# Mutating a minibinder against a bacterial lactoylglutathione lyase family enzyme

The binder covers a stretch of β-sheet, along with neighbouring loops and a short helical turn, on a bacterial catechol 2,3-dioxygenase-like enzyme of the lactoylglutathione lyase family. This surface mixes hydrophobic side chains with histidines and charged groups. The 64-residue minibinder lays its first helix across it, with further contacts from its loops and third helix.

Target sequence: MQPIIDHIQITVKDLDAAEAFYDRLMPILGFDLAHKAKGKVPAHEFEVVEYYHPALIFAINSPRSAFKDDSIHRRKPGALHHIAFKASSRNEIDELYPLIKAAGAHIVDVPKFYPQHGESYYALFFKDQEGIKYELVFEEGRMG

Starting binder sequence: MLSEEDYMRIWRMFRRYLYRNNLPGRMTYEEYLKLRELAHKEFPHLDPKDLDEAVEEIYRQIKQ

Predicted complex (target, then binder):
């Protein structure tokens, strides 16, 4: 078995605002907006937006009304701490950085080396508007 | 009534079909009927009436 992620789905607090941000971010990450889908699950008052890439599906959904006022914190038990996407090169990370910043991401750390993770470990860290954290990473010779 | 999880599995089956066939948000009625039949084959444990209602609603959403 190869543990390749088929899809990721994240509950956001404000789906409309998140959709606007992810519409700008996801094409930068290679997702195909021509196939963006938005739908409702009528019986459950549940709305979803899906972004498609050949490698995976990325989805965001509305919260249940009971939890809409809950705070997001990536260090809470069960929370999403962050997601790392593999870049093809350091140059790709450098080229995408200004686009990600212009899309409205909150930059946590600019692209740089992290020698404590390995001599070739190069990464960009950013957050969406709700504090959900992402990493673009390149490391030579690691798992293809 | 289908659970959220089961509805989303059917939803994603439709969306994957569209993606694999390069059909951004458009599907013929013939293609819908094929996916409806496939949904019954893939989810034989679900109530057929609930399944039919879900696939019809998913198709309605895709057409828009």

Nothing here is measured in a lab: both the structures and the effects of the mutations are computed predictions. All mutations are in the binder, and each variant is built on and compared with the running best, initially the starting design.

1. Glu4 to Ile with Arg15 to Glu is predicted to be strongly deleterious. In the starting design, Glu4 forms a salt bridge with target Arg64 and lies against target His44 and Phe46, while Arg15 rests on target Ala37. The variant has no reliable binding mode to inspect. Isoleucine cannot make the salt bridge and glutamate reverses the charge at 15, so either could be responsible.

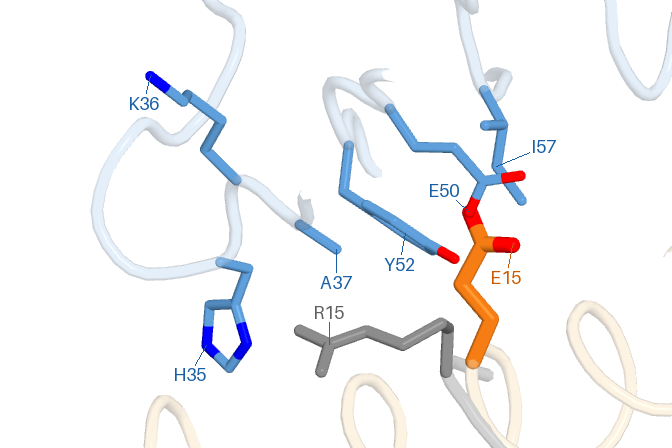
Arg15 to Glu, overlaid on the earlier design's pose near target His35, Ala37 and Glu50, with the old side chain gray, the new one orange and target residues blue. Throughout, dashed lines are the polar contacts of just the one model drawn; only those that persist from model to model count as bonds in the text.

2. Arg15 to Asp alone is expected to reduce affinity sharply. The contact with target Ala37 seems too modest to explain this, and the variant cannot be placed with confidence. A plausible inference is that a carboxylate is unwelcome so near target Glu50, which would also fit variant 1.

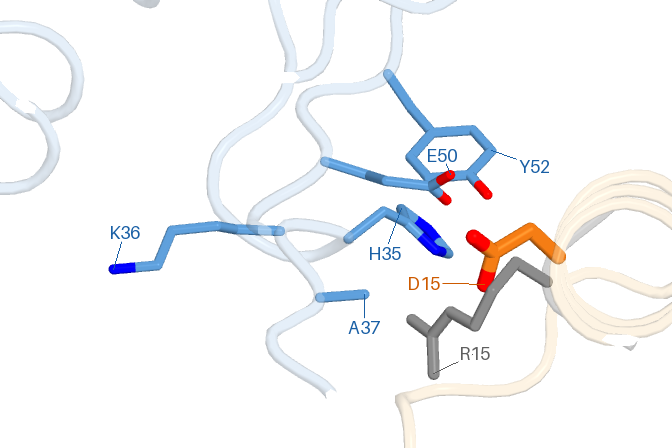
Arg15 to Asp, overlaid on the earlier design's pose near target Ala37, Glu50 and Tyr52.

3. Tyr7 to Phe with Trp11 to Phe is predicted to be neutral. Phe7 still meets target Val41 and Pro42, and Phe11 still covers target Lys38, Gly39 and Glu50, though without tryptophan's hydrogen bond to Glu50. Binder Glu4 gains contact with target Val41 but loses its salt bridge and its backbone hydrogen bond to target His44. Ring packing appears to matter more at 7 and 11 than the polar groups do. The starting design remains the running best.

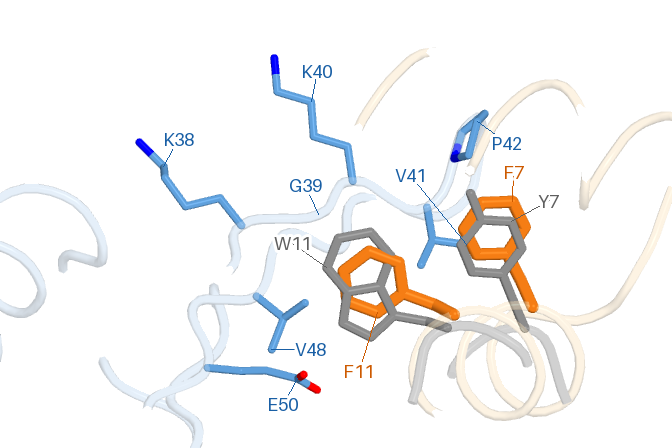
Tyr7 to Phe and Trp11 to Phe, with target Lys38, Gly39, Val41, Pro42 and Glu50.

4. Tyr7 to Asp with Pro24 to Phe is expected to reduce affinity greatly. Tyr7 had covered target Val41 and Pro42, and Pro24 had sat against target Ala34 and His35. No dependable pose emerges. A small charged group is probably a poor partner for valine and proline, but the loop mutation may contribute too.

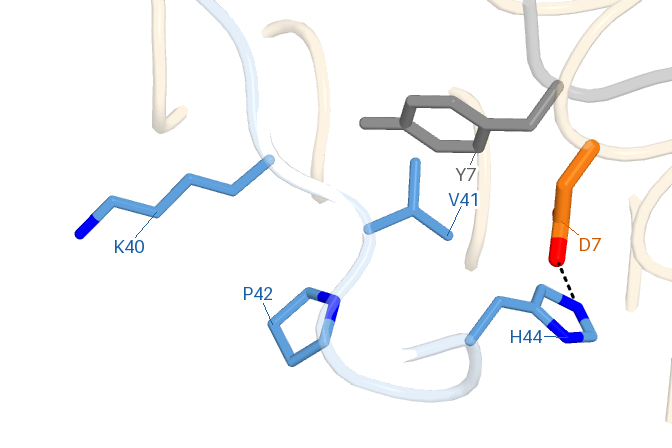
Tyr7 to Asp, with target Lys40, Val41, Pro42 and His44.

5. For Glu4 to Phe with Arg12 to Lys, the prediction is strongly deleterious, and the binder's position becomes uncertain. Phenylalanine cannot pair with target Arg64. Arg12 had both hydrogen-bonded to target Gln9 and formed a salt bridge with target Glu50; lysine keeps the charge but may not reach both partners. The two effects cannot be separated.

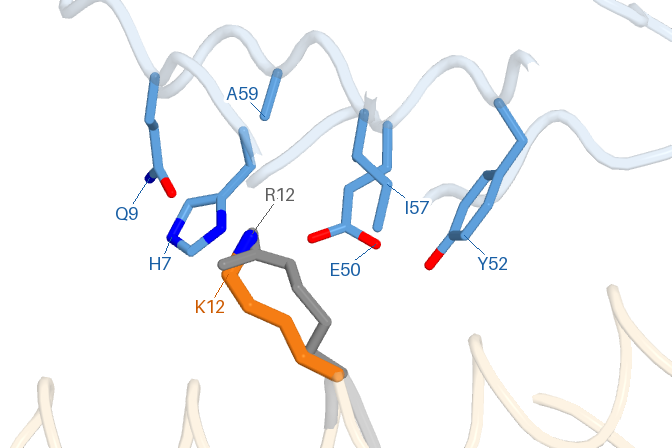
Arg12 to Lys, overlaid on the earlier design's pose near target His7, Gln9 and Glu50.

6. Arg15 to Lys is predicted to be deleterious, though less so than aspartate. Keeping a positive charge over target Ala37 is therefore not enough. With no convincing model of the complex, the contacts do not explain the loss.

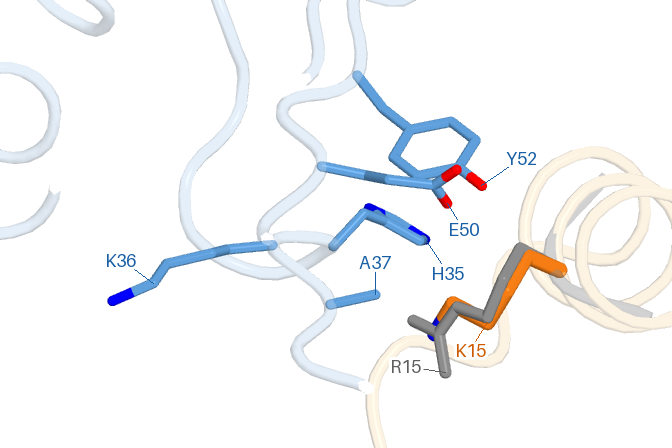
Arg15 to Lys, with target His35, Ala37, Glu50 and Tyr52.

7. Leu2 to Phe with Met8 to Leu is expected to leave affinity about unchanged. Met8 touched target Val41, Phe46 and Val48, whereas Leu8 reaches only Phe46. The backbone hydrogen bonds from binder positions 2 and 4 to target His44 disappear, as does the contact of binder Met1 with target Ala43. These N-terminal contacts seem dispensable here, but neither mutation is kept.

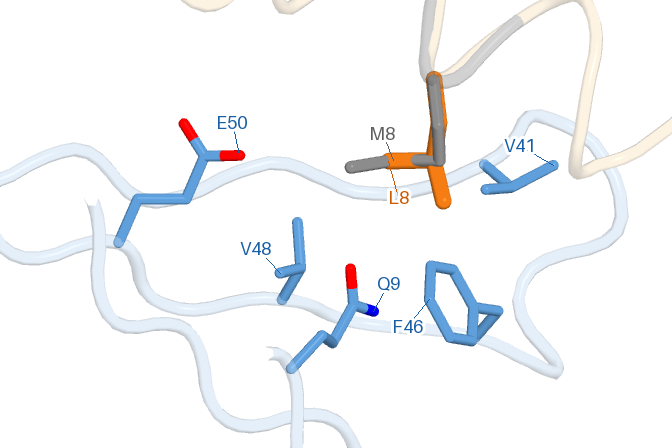
Met8 to Leu, with target Val41, Phe46 and Val48.

8. Arg16 to Glu is expected to reduce affinity. Arg16 forms a salt bridge with target Asp6 and leans on target Ile57. The variant's pose is unresolved, but replacing an ion pair with two neighbouring negative charges is a likely cause.

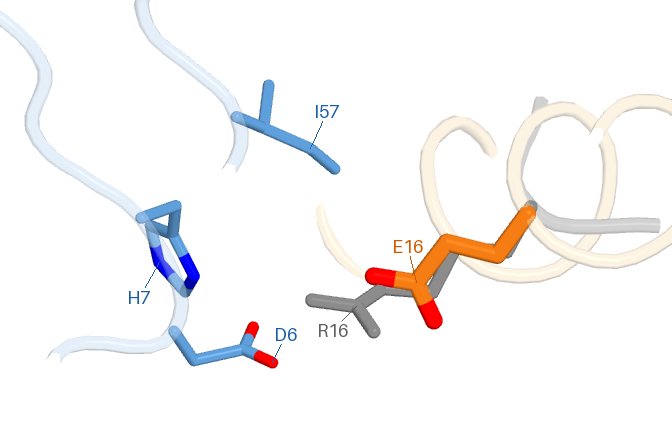
Arg16 to Glu, with target Asp6, His7 and Ile57.

9. Arg12 to Leu with Asn22 to Tyr is predicted to be highly deleterious, leaving no trustworthy pose. Leucine can make neither of the polar links to target Gln9 and Glu50, and tyrosine may be too large to reproduce Asn22's hydrogen bond to target His35. Either loss could matter.

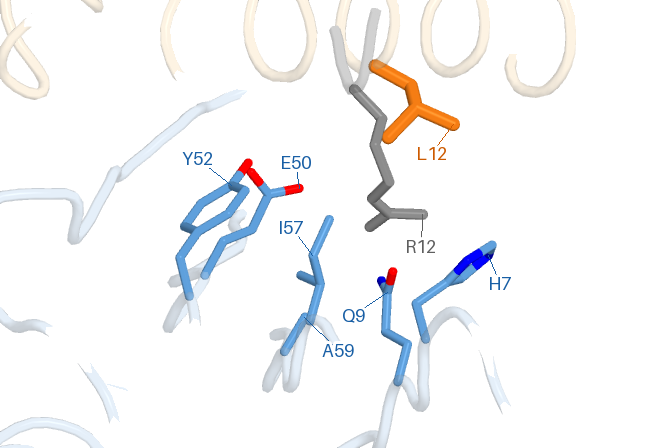
Arg12 to Leu, with target His7, Gln9, Glu50 and Ile57.

10. Tyr7 to Trp with Arg15 to Gly is expected to enhance affinity. Trp7 keeps target Val41 and exchanges Pro42 for Gly39, Phe46 and Val48. Gly15 gives up target Ala37 and only grazes target Tyr52, while binder Met8 and Glu57 lose target Val41 and Pro42, respectively. The larger indole plausibly fills the hydrophobic patch better, although neither mutation is tested alone. Arginine is evidently not essential at 15 in this setting, where having no side chain may avoid the problems of Asp, Glu and Lys. Both mutations enter the running best.

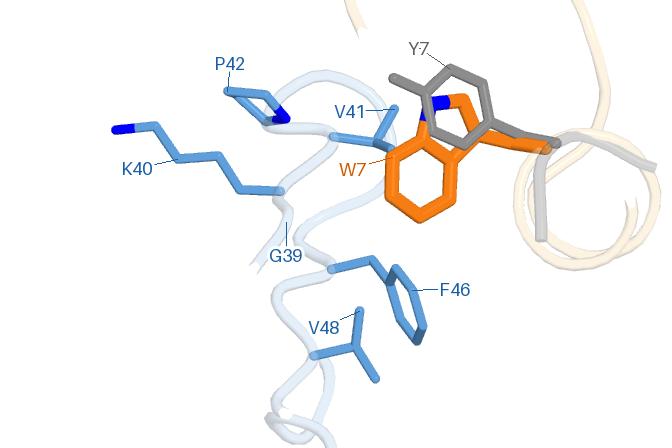
Tyr7 to Trp, with target Gly39, Val41, Pro42, Phe46 and Val48.

11. Glu4 to Arg is expected to reduce affinity severely, and no clear binding mode remains. The mutation puts a positive charge where glutamate paired with target Arg64, so repulsion is a reasonable inference. Variant 3 tolerated losing that salt bridge, but it kept the glutamate itself.

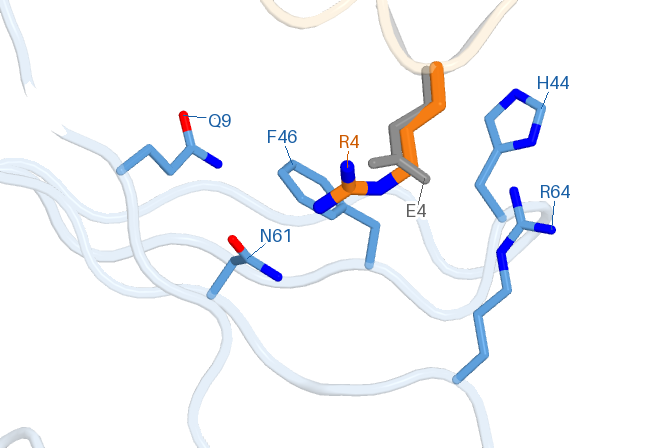
Glu4 to Arg, overlaid on the earlier design's pose near target His44, Phe46 and Arg64.

12. Leu2 to Phe with Met8 to His is predicted to be strongly deleterious, with no credible pose. In the running best, Leu2 makes a backbone hydrogen bond to target His44, and Met8 lies on target Phe46, Val48 and Glu50. Since Phe2 was tolerated in variant 7, suspicion falls on histidine, a rigid, polar ring on a largely hydrophobic patch.

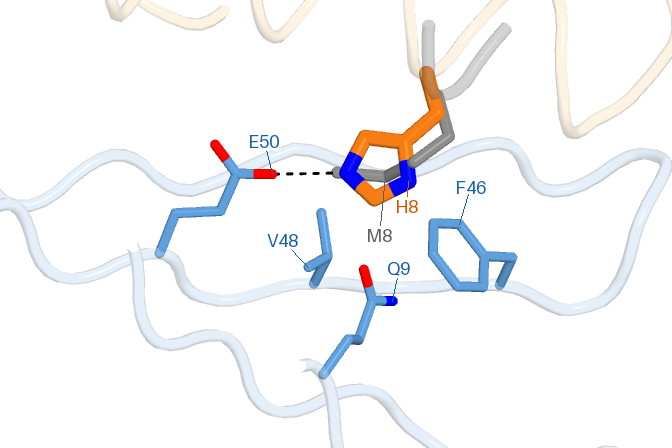
Met8 to His, with target Phe46, Val48 and Glu50.

13. A large drop in affinity is expected from Arg12 to Lys with Leu23 to Val. Leu23 only brushes target His35, whereas Arg12 by now hydrogen-bonds to target His7 and Gln9, pairs with Glu50 and contacts Ile57. The variant cannot be positioned reliably. As in variant 5, lysine's single amino group may fail to replace the guanidinium network, though Val23 could also disturb the binder's loop.

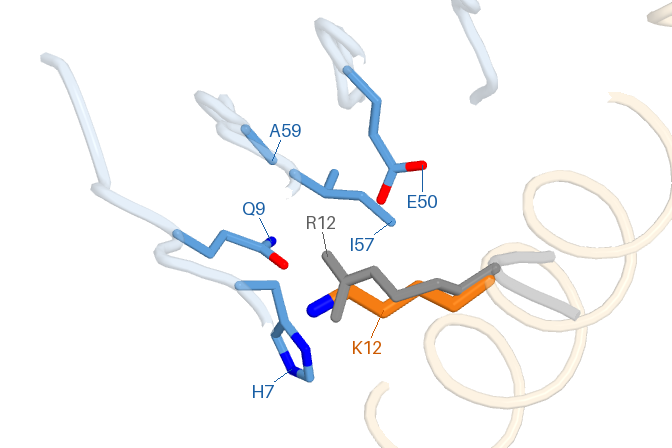
Arg12 to Lys, overlaid on the earlier design's pose near target His7, Gln9, Glu50 and Ile57.

14. Pro24 to Met is predicted to be neutral. Methionine keeps target His35 and trades Ala34 for Ala37 and Tyr52. Elsewhere, binder Trp11 gains a hydrogen bond to target Glu50, and Arg16 slips off target Ile57. The changes seem to balance, and proline stays.

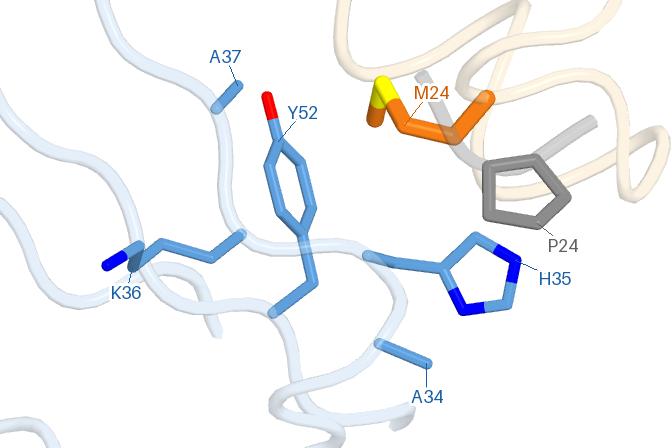
Pro24 to Met, with target Ala34, His35, Ala37 and Tyr52.

15. Glu4 to Gln with Gln61 to Glu is expected to reduce affinity drastically, and the pose is again undefined. Gln4 keeps glutamate's shape but lacks the charge that paired with target Arg64. Glu61 cannot donate a hydrogen bond, as Gln61 may do to the backbone of target Lys40. Either subtle swap could be the cause.

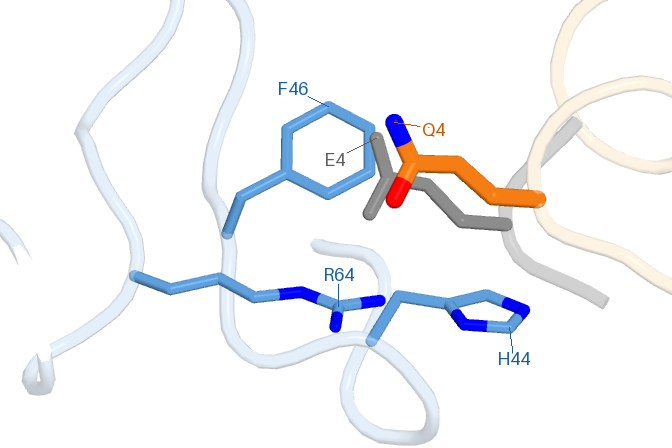
Glu4 to Gln, with target His44, Phe46 and Arg64.

16. Arg12 to Trp with Asn22 to His is predicted to be deleterious. No firm model is available, but an indole cannot form the salt bridge to target Glu50 and is unlikely to bond to both target His7 and Gln9. His22 may also forfeit the hydrogen bond to target His35, so the blame cannot be assigned.

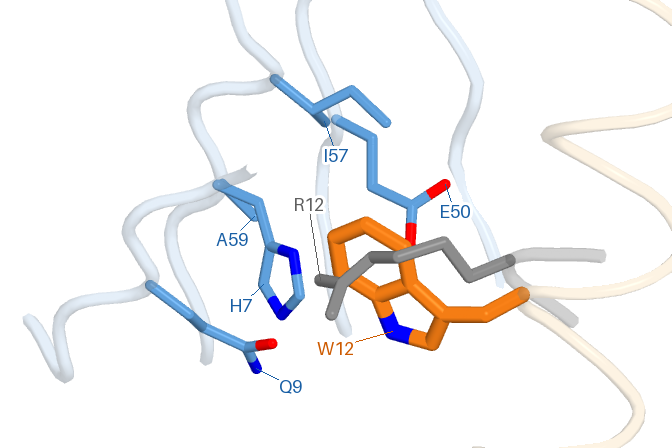
Arg12 to Trp, with target His7, Gln9, Glu50 and Ile57.

17. Trp11 to Phe with Leu18 to Arg is predicted to be beneficial. Phe11 retains tryptophan's contacts with target Ala37, Lys38, Gly39 and Val48 and adds Glu50. Arg18, like the leucine, scarcely reaches target His35. The smaller ring may fit better beside binder Trp7, but Phe11 was part of a neutral pair in variant 3, and Arg18 may contribute. Both are carried into the running best.

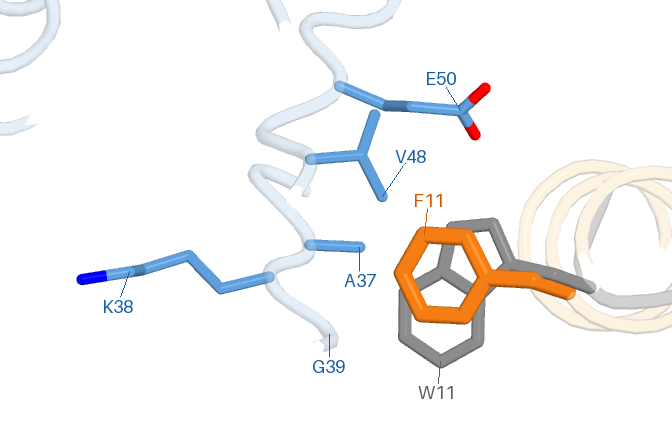
Trp11 to Phe, with target Ala37, Lys38, Gly39, Val48 and Glu50.

18. Phe11 to Lys is expected to reduce affinity steeply, with no well-defined complex. Lysine might in principle pair with target Glu50, but it removes the ring that covered target Ala37, Lys38, Gly39 and Val48. A flat aromatic face seems to suit this exposed stretch of strand much better than a flexible, charged chain.

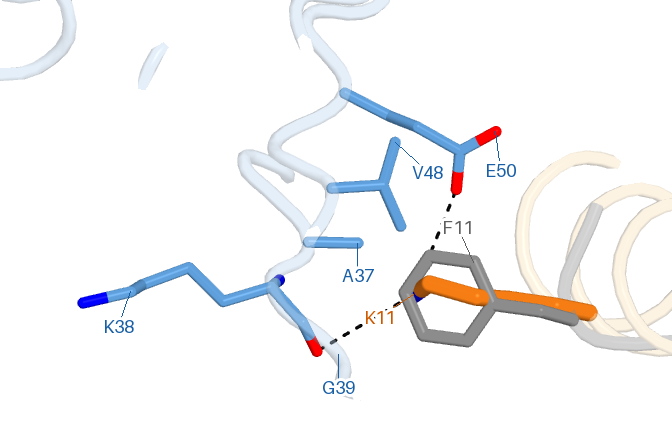
Phe11 to Lys, with target Ala37, Lys38, Gly39, Val48 and Glu50.

19. Ile62 to Leu is expected to enhance affinity. Ile62, in the third helix, has no consistent target contact, and Leu62 only just reaches target Lys38, which hardly explains the gain. Leucine's greater helix propensity may help to steady the binder. The mutation joins the running best.

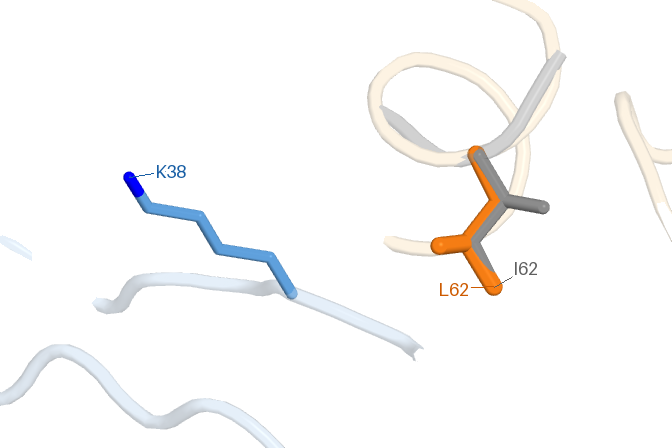
Ile62 to Leu, with target Lys38.

The best design overall is variant 19, which carries Tyr7 to Trp, Trp11 to Phe, Arg15 to Gly, Leu18 to Arg and Ile62 to Leu. Its interface is confidently modelled, and its predicted affinity is far better than that of the starting design.

Final binder sequence: MLSEEDWMRIFRMFGRYRYRNNLPGRMTYEEYLKLRELAHKEFPHLDPKDLDEAVEEIYRQLKQ

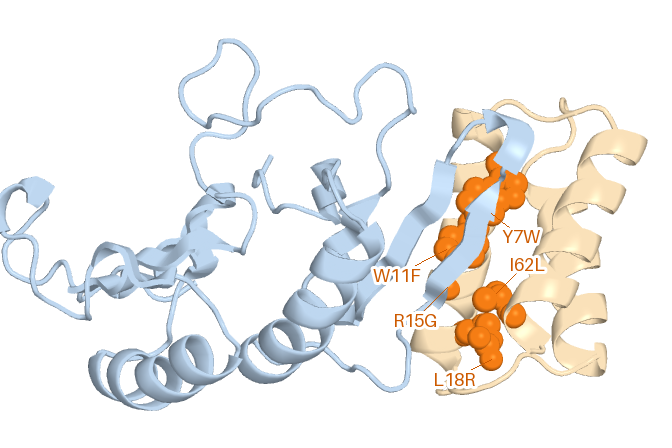
The final complex, with the target pale blue, the binder pale orange and the side chains that differ from the start as orange spheres.

Against this target, the predictions favor a helix with a hydrophobic centre and matched charges around it. Binder positions 7 and 11 want aromatic rings, best as Trp and Phe, over the target strand from Ala37 to Val41 and the adjoining Phe46 and Val48. Position 8 suits a nonpolar chain such as Met or Leu. Around these, the predictions favor Glu4 opposite target Arg64, Arg16 opposite target Asp6, and Arg12 among target His7, Gln9 and Glu50, although Arg12 is only ever changed alongside another residue. Gly15 and Arg18 accompany predicted gains without being isolated, while Leu62 gives one alone. Binder Tyr19, on target His35 and Tyr52, and Gln61, bonded to the backbone of target Lys40, extend the interface but are not tested singly. The predictions argue against reversing the charge at 4 or 16, placing Lys at 11, or placing an acid or Lys at 15, and less directly against Asp at 7, His at 8 or any of the replacements tried for Arg12.